# Designing a minibinder for a Bacteroidota START domain protein

The target is a START domain-containing protein from Bacteroidota, possibly one domain of a longer chain.

Target sequence: MVRLHLISFIVLFSNLFFNNLDALAATGSGDNTKWVTVTQDEGIEVQERWVTNEKNIKVRERSGKMNLNCSGEDILALISDASRTHLWMSNVESVTVIKTVSASEWYVHTKLNAPWPFGAQDMVSKYQVIRDSNQKVLKVLISPVNNLMPKQKDVERLDTFFAEWELTTTERGKVKVTFTTKSTVPPEYPSWVQDPVVRKVFFANLRNFKSILVKS

Starting binder, a three-helix minibinder of 69 residues: MLSREEKYRRNLPIAVEMLRRLRAEGYTDAQIRYQLFAYFYTLIPGNDPEELTELVKDIINEAFRLVDA

The two are predicted to dock like this:
Amino acid sequence: MVRLHLISFIVLFSNLFFNNLDALAATGSGDNTKWVTVTQDEGIEVQERWVTNEKNIKVRERSGKMNLNCSGEDILALISDASRTHLWMSNVESVTVIKTVSASEWYVHTKLNAPWPFGAQDMVSKYQVIRDSNQKVLKVLISPVNNLMPKQKDVERLDTFFAEWELTTTERGKVKVTFTTKSTVPPEYPSWVQDPVVRKVFFANLRNFKSILVKS
Amino acid sequence: MLSREEKYRRNLPIAVEMLRRLRAEGYTDAQIRYQLFAYFYTLIPGNDPEELTELVKDIINEAFRLVDA
């Protein structure tokens, strides 16, 4: 079993004691606003870009693409199954559905074990399922939630990114999967340190996700 | 699989160069230690978290000693 290091994902969203020279340097380093492929391996393509959001903040987006021989409903079942999240996302201490509104809207608390020297982290996420009218495209929107669950002592609440699964049925039993993460704050570490770390974790999570669906 | 000694030997020069660059970019030594730890702990292959932690600490400490010497 390949060890998955979610530590780098956790570290990149930490708010501990960094100055803003990174954001300025990243802005001045020839930012790519088009998707740039940074990994192509094992049938998984990882792309990255810079986006200036509506608050004029330059933020990082990362996208993974793969083609799977299963249904969009099989993929949704894995995404929505809190009991299986630890099989593809490493360093998971617990994943709990804390509120269910409907089959298309629920709320998840994820607690992560951070290895030394980093502290424990958690996130509270809203999951929304959106289906297009011809049922060819299925999206799962994942967003941070304020005020549903109080912060816990000595646990850092991660609330600075959004994620989206896009599942496009290209023919019966074949789905193009796109998983995208979008930050709401600039990277805390210099991009030349942060990007290699986050790429490895992002790729490893998708590789493990894919392996669960291929075996089933 | 690379031995502990081979992992150390390959990664120490990289840590030295990263340390120099991070200082030049204005990070404090405390910030640099966290950044280097996150980098090497994630990128060096290893199955034992405790052994990997000690290896990465050893690399970072020696990198600081070499640059400060």
């Amino acid at each position: 079993m390949v060890r998955l290091h979610l530590i780098s994902f956790i570290v990149l969203f930490s708010n501990l004691f960094f100055n803003n020279l990174d954001a300025l340097a990243a802005t001045g380093s020839g930012d790519n606003t088009k998707w740039v492929t940074v990994t192509q391996d094992e049938g998984i393509e990882v792309q990255e870009r810079w986006v200036t959001n509506e608050k004029n903040i330059k933020v990082r987006e990362r996208s993974g693409k793969m083609n799977l021989n299963c249904s969009g409903e099989d993929i949704l079942a894995l995404i929505s199954d809190a009991s299986r999240t630890h099989l593809w996302m490493s360093n998971v201490e617990s994943v709990t559905v804390i509120k269910t509104v409907s089959a298309s809207e629920w709320y998840v608390h994820t607690k992560l074990n951070a290895p030394w020297p980093f502290g424990a982290q958690d996130m509270v996420s809203k999951y929304q399922v959106i289906r297009d009218s011809n049922q060819k495209v299925l999206k799962v929107l994942i967003s941070p939630v304020n005020n549903l669950m109080p912060k816990q002592k000595d646990v850092e609440r991660l609330d600075t990114f959004f994620a989206e699964w896009e599942l496009t049925t290209t023919e019966r039993g074949k789905v193009k999967v796109t998983f995208t993460t979008k930050s709401t704050v600039p990277p805390e570490y210099p991009s030349w340190v942060q990007d290699p770390v986050v790429r490895k974790v992002f790729f490893a999570n998708l590789r493990n996700f894919k392996s669960i669906l291929v075996k089933s | 699989m690379l031995s502990r000694e081979e992992k150390y030997r390959r990664n120490l020069p990289i840590a030295v160069e990263m340390l120099r660059r991070l200082r030049a970019e204005g990070y404090t030594d405390a910030q640099i230690r966290y950044q280097l730890f996150a980098y090497f702990y994630t990128l060096i292959p290893g199955n034992d978290p405790e052994e990997l932690t000690e290896l990465v600490k050893d690399i970072i400490n020696e990198a600081f000693r070499l640059v400060d010497a």

The site is largely nonpolar, spanning a loop from Pro115 to Phe118 and a loop-and-helix stretch from Glu188 to Val201. Residues numbered above 69 are the target's; lower numbers are the binder's unless stated otherwise. All structures and binding outcomes here are computed, and none is measured. Each mutant is compared with its parent, the best design so far.

## 1. Tyr34His

Tyr34, in helix 2, lies against Pro117 and Phe118. What is the verdict on Tyr34His?

Neutral, as predicted, so the parent stays. The binder shifts, and histidine keeps both contacts and adds target Leu4, while Gln31 leaves target Phe18. Either ring seems able to cover this loop.

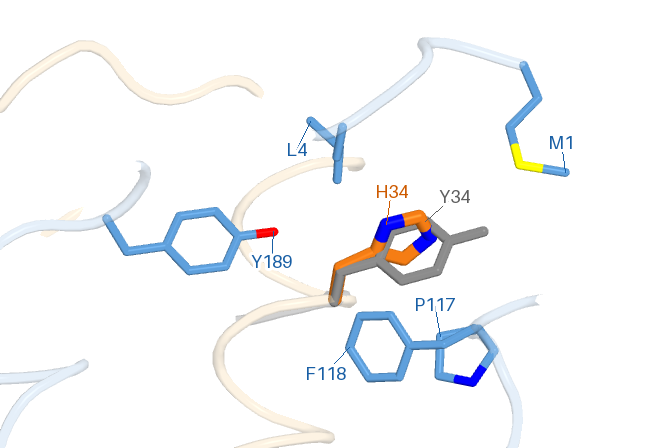
Tyr34His near Pro117 and Phe118, with the old side chain gray, the new one orange and target residues blue. Here and below, any dashes link polar atoms that lie close in one sampled model; the description keeps to bonds found in a majority of the models.

## 2. Tyr27Phe/Tyr39Ser

Tyr27, in a loop, rests on Pro190; Tyr39, in helix 2, covers Val193, Pro196 and Val197. What is the net effect of Tyr27Phe/Tyr39Ser?

A predicted loss, and the pair is dropped. In a shifted pose, Phe27 meets Tyr189 and Pro190, but Ser39 only grazes the valines. Uncovering that nonpolar patch may be the cost, though the two mutations cannot be separated.

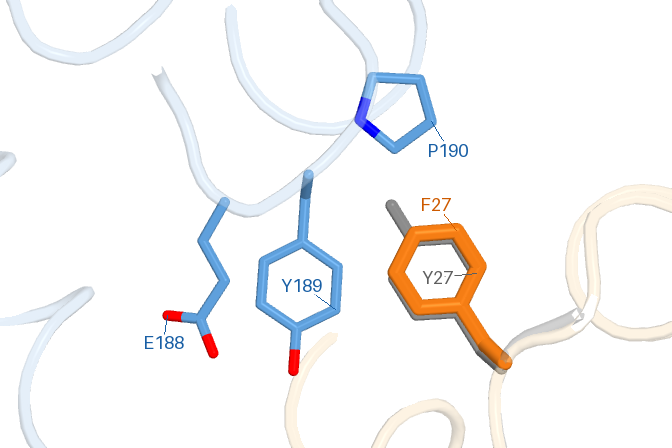
Tyr27Phe beside Glu188, Tyr189 and Pro190.

## 3. Gln35Met

Gln35, in helix 2, touches Tyr189. Does binding go down after Gln35Met?

No, predicted binding rises sharply, and this mutant becomes the parent. Methionine reaches Pro190 as well as Tyr189, and Tyr34 now meets Tyr189 too. A flexible, nonpolar chain probably suits these rings better than an amide that prefers water.

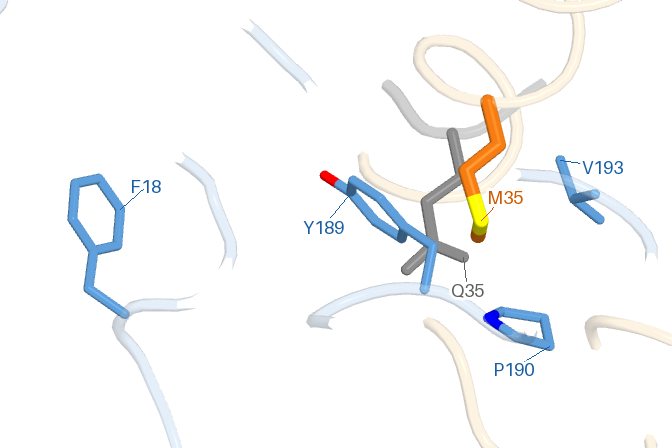
Gln35Met with Tyr189, Pro190 and Val193.

## 4. Met18Val

Met18, in helix 1, leans on Trp192. True or false: Met18Val changes binding very little.

False; modelled binding deteriorates greatly, so Met18 stays. Valine still touches Trp192 and adds target Leu24, but the binder moves. Tyr27 and Gln31 gain hydrogen bonds, while Tyr34 loses Tyr189 and Tyr39 loses Pro196. A short, branched side chain may fail to hold the earlier fit.

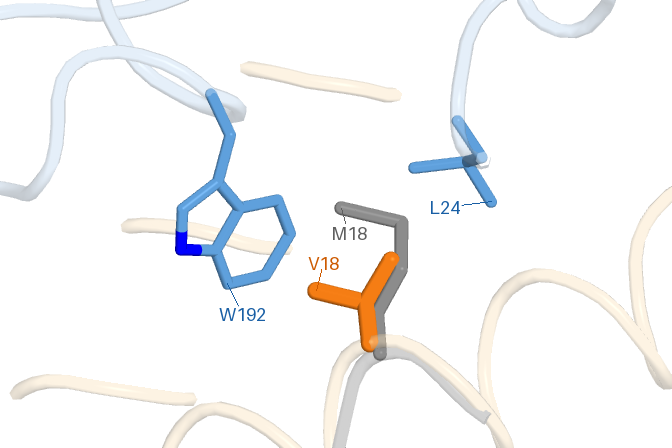
Met18Val with target Leu24 and Trp192.

## 5. Met18Lys

Lysine is about as long as the methionine lying against Trp192. Does Met18Lys make a weaker binder?

Yes, much weaker in the prediction, and it is discarded. Lysine keeps the contact, but Glu25 loses its hydrogen bond to Trp192. Length alone seems insufficient; the position probably needs to be nonpolar too.

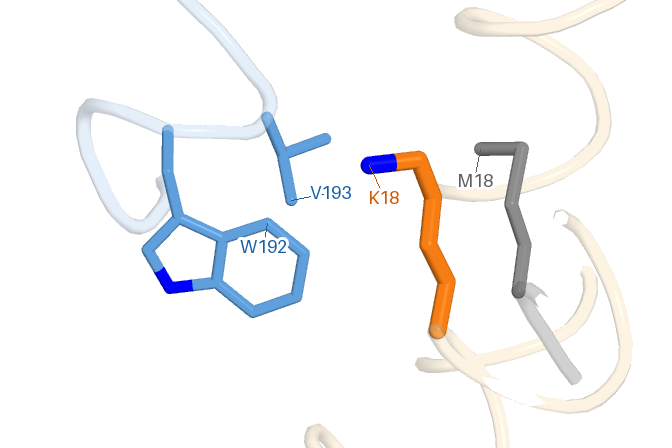
Met18Lys beside Trp192 and Val193.

## 6. Tyr34His/Lys57His

Tyr34 now touches Phe118 and Tyr189, and Lys57, in helix 3, touches Trp116. Is Tyr34His/Lys57His a weaker or stronger partner?

Stronger, the prediction suggests, and both mutations carry forward. His34 contacts Pro117 and Phe118 and hydrogen bonds to the Pro117 backbone. His57 rests on Trp116 and bonds to its backbone, while Ala38 gains Phe118. Histidine's mix of flat ring and polar nitrogens plausibly suits a loop with exposed backbone. Tyr34His alone was neutral, but in an earlier parent, so neither mutation can claim the gain.

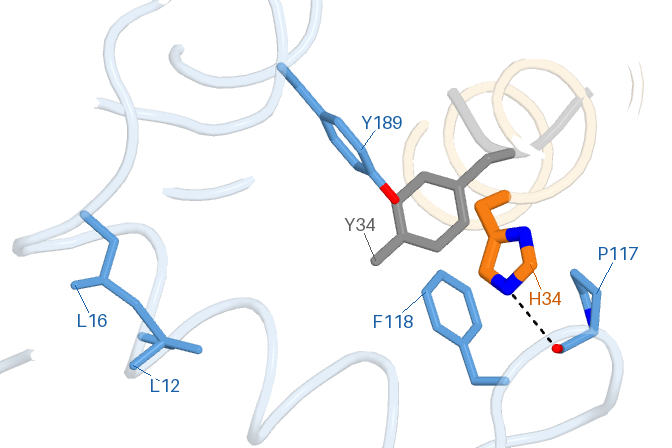
Tyr34His with Pro117, Phe118 and Tyr189.

## 7. Glu50Gln

Glu50, in helix 3, makes no lasting contact with the target. What is the verdict on Glu50Gln?

Neutral by prediction, leaving the parent in place. Glutamine also stays clear of the target, which probably explains why removing the charge matters little.

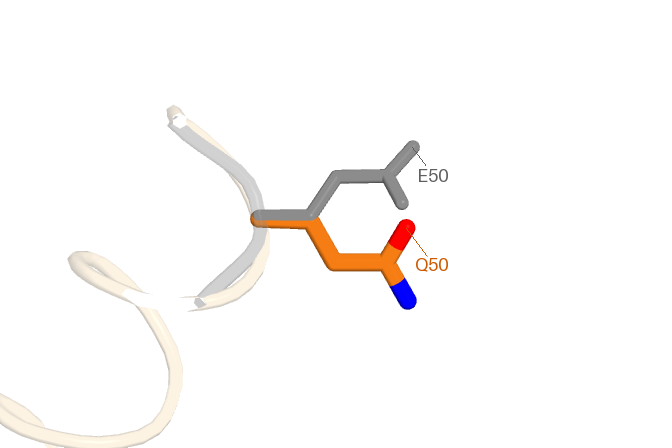
Glu50Gln, with no target residue close enough to draw.

## 8. Leu22Phe/Phe37Trp

Leu22, in helix 1, touches Trp192 and Val193; Phe37, in helix 2, sits against Pro115, Pro117 and Phe118. What is the net effect of Leu22Phe/Phe37Trp?

A large predicted loss, and neither is kept. No reliable binding arrangement emerges, so there are no new contacts to read. Both side chains grow, and either might crowd a close fit.

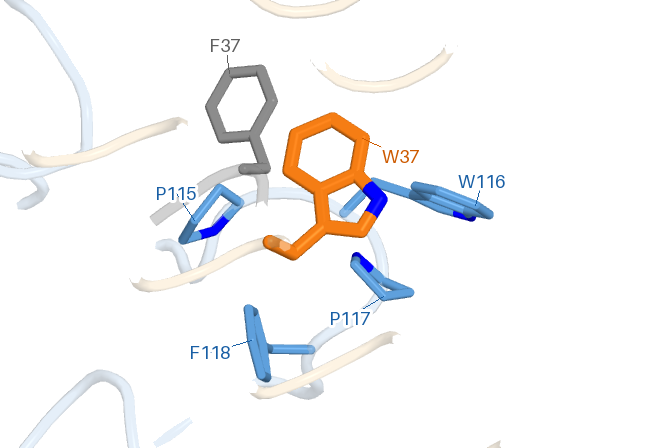
Phe37Trp with the target loop from Pro115 to Phe118.

## 9. His34Phe/Tyr39Ser

His34 touches Phe118 and bonds to the Pro117 backbone, while Tyr39 covers Pro196 and Val197. Does binding go down after His34Phe/Tyr39Ser?

Yes, computed binding falls steeply, and the parent stands. The pose moves: Phe34 meets Phe118 and Tyr189 without the hydrogen bond, and Ser39 merely brushes Val193 and Val197. Losing either the bond or the tyrosine ring could be responsible.

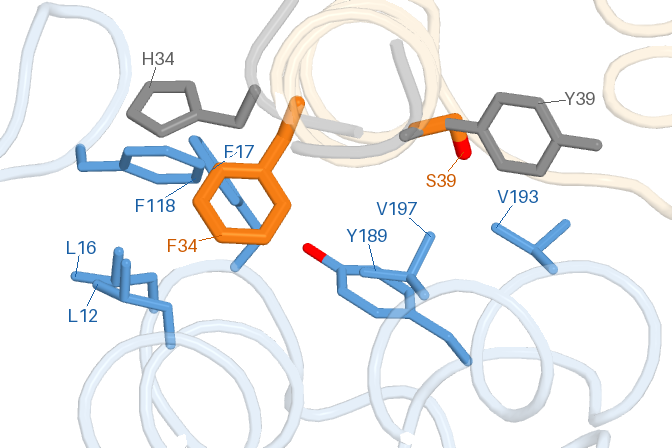
His34Phe/Tyr39Ser with Phe118, Tyr189, Val193 and Val197.

## 10. Arg21Leu/Met35Glu

Arg21, in helix 1, lies along Trp192; Met35 contacts Tyr189, Pro190 and Val193. True or false: Arg21Leu/Met35Glu changes binding very little.

False; expected binding deteriorates badly, and both are rejected. The binder's placement becomes uncertain. Burying glutamate in a nonpolar patch would be costly, but losing arginine beside the tryptophan may also matter.

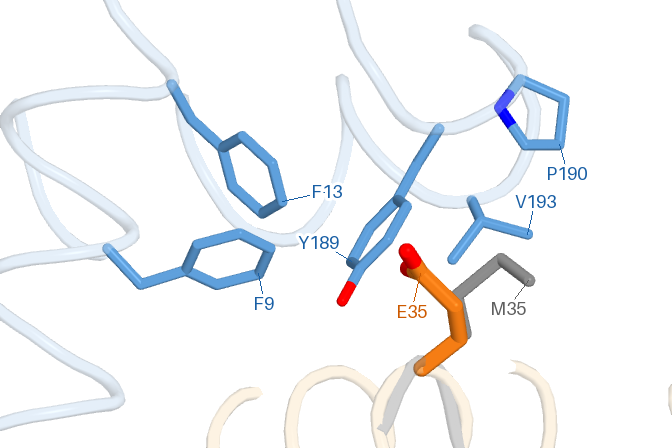
Met35Glu laid onto the parent's pose, near Tyr189, Pro190 and Val193.

## 11. Tyr27Trp/Met35Trp

Tyr27 and Met35 both touch Pro190, with Met35 also reaching Tyr189 and Val193. Does Tyr27Trp/Met35Trp make a weaker binder?

Yes, far weaker as modelled, so the parent remains. Again no trustworthy pose appears. Two bulky rings may overfill the space around Pro190, though one alone could be at fault.

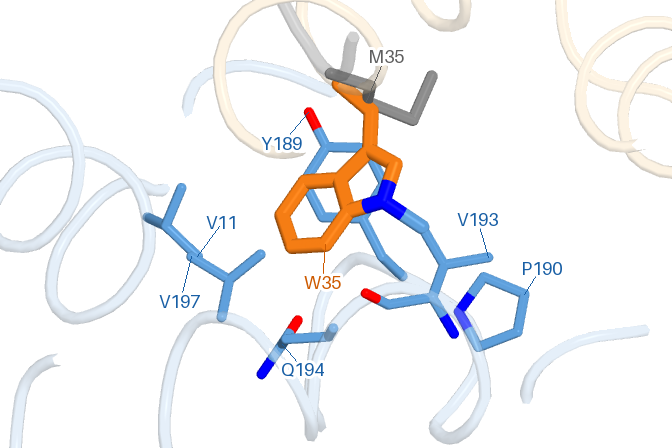
Met35Trp with Tyr189, Pro190, Val193 and Val197.

## 12. Leu22Tyr/Glu50Lys

Leu22 contacts Trp192 and Val193, whereas Glu50 has no steady partner on the target. Is Leu22Tyr/Glu50Lys a weaker or stronger partner?

Much weaker, the prediction indicates, and it is set aside. Tyr22 keeps both contacts, but the binder shifts, Glu25 loses its bond to Trp192, and Met35 leaves Pro190 and Val193. Lys50 stays off the target. The larger ring may wedge the surfaces apart, although the charge reversal cannot be excluded.

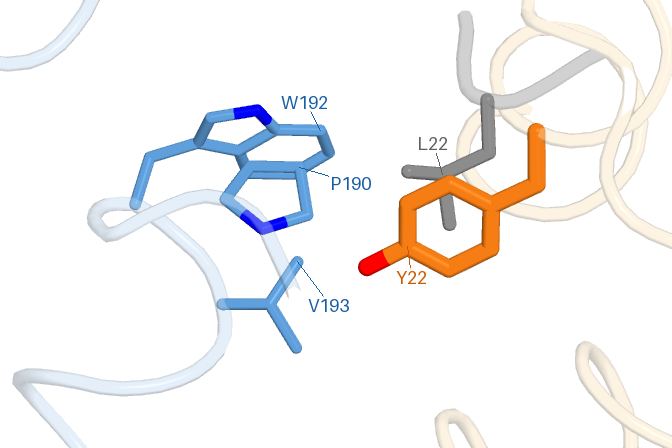
Leu22Tyr with Pro190, Trp192 and Val193.

## 13. Arg33His

Arg33, in helix 2, only skims Trp116 and Pro117. What is the verdict on Arg33His?

Neutral in the computation, so arginine stays. Histidine settles against both residues, and the contacts do not explain why that brings no gain.

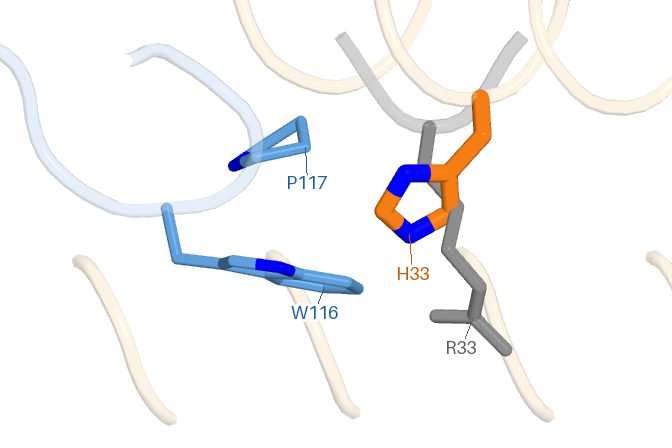
Arg33His beside Trp116 and Pro117.

## 14. Met18Glu

Met18 still rests on Trp192. What is the net effect of Met18Glu?

A heavy predicted loss, and methionine is retained. Glutamate touches Trp192, but the pose shifts, Glu25 loses its hydrogen bond and Tyr39 leaves Pro196. Together with valine and lysine, this suggests a need for both reach and nonpolar character.

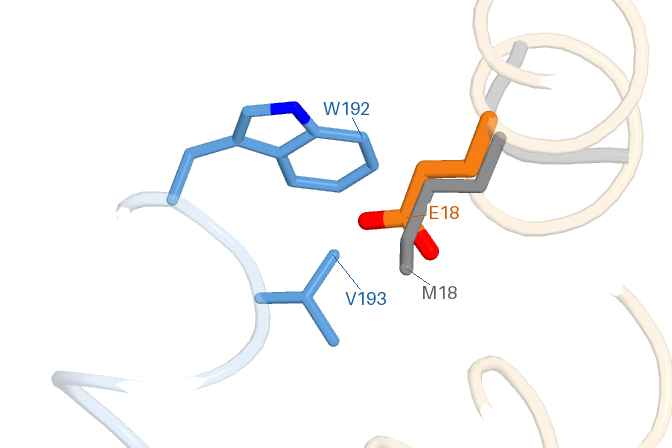
Met18Glu beside Trp192 and Val193.

## 15. Thr42Asn

Thr42, in helix 2, touches Val197 and Lys200. Does binding go down after Thr42Asn?

No, predicted binding stays about level, and the parent is kept. Asparagine holds Val197 and trades Lys200 for Val201, so either small polar side chain seems to fit.

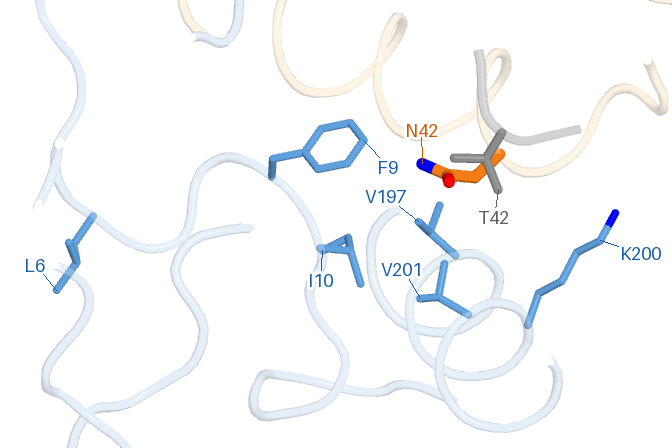
Thr42Asn with Val197, Lys200 and Val201.

## What the target wants

The best design is Tyr34His/Gln35Met/Lys57His, from mutant 6. It has a confidently modelled interface and is predicted to bind far better than the starting binder.

Final sequence: MLSREEKYRRNLPIAVEMLRRLRAEGYTDAQIRHMLFAYFYTLIPGNDPEELTELVHDIINEAFRLVDA

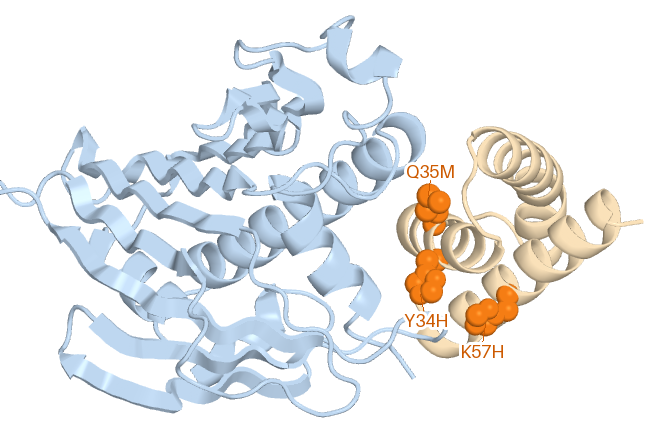
The final complex, with the target pale blue, the binder pale orange and the mutated side chains as orange spheres.

The predictions favor flexible, nonpolar side chains at two binder positions: Met35 against Tyr189, Pro190 and Val193, and Met18 against Trp192. Arg21 and Leu22 also flank that tryptophan, and Glu25 hydrogen bonds to it.

Along the target's Pro115 to Phe118 loop, they favor His34 and His57 as a pair, combining ring contacts with backbone hydrogen bonds, alongside Phe37. Tyr39 supplies a broad ring over Pro196 and Val197. Positions 33, 42 and 50 each tolerate a polar replacement.

The predictions disfavor shortening or charging position 18. With less certainty, since these mutations come only in pairs, they also discourage serine at 39, glutamate at 35, and larger rings at 22, 27, 35 or 37.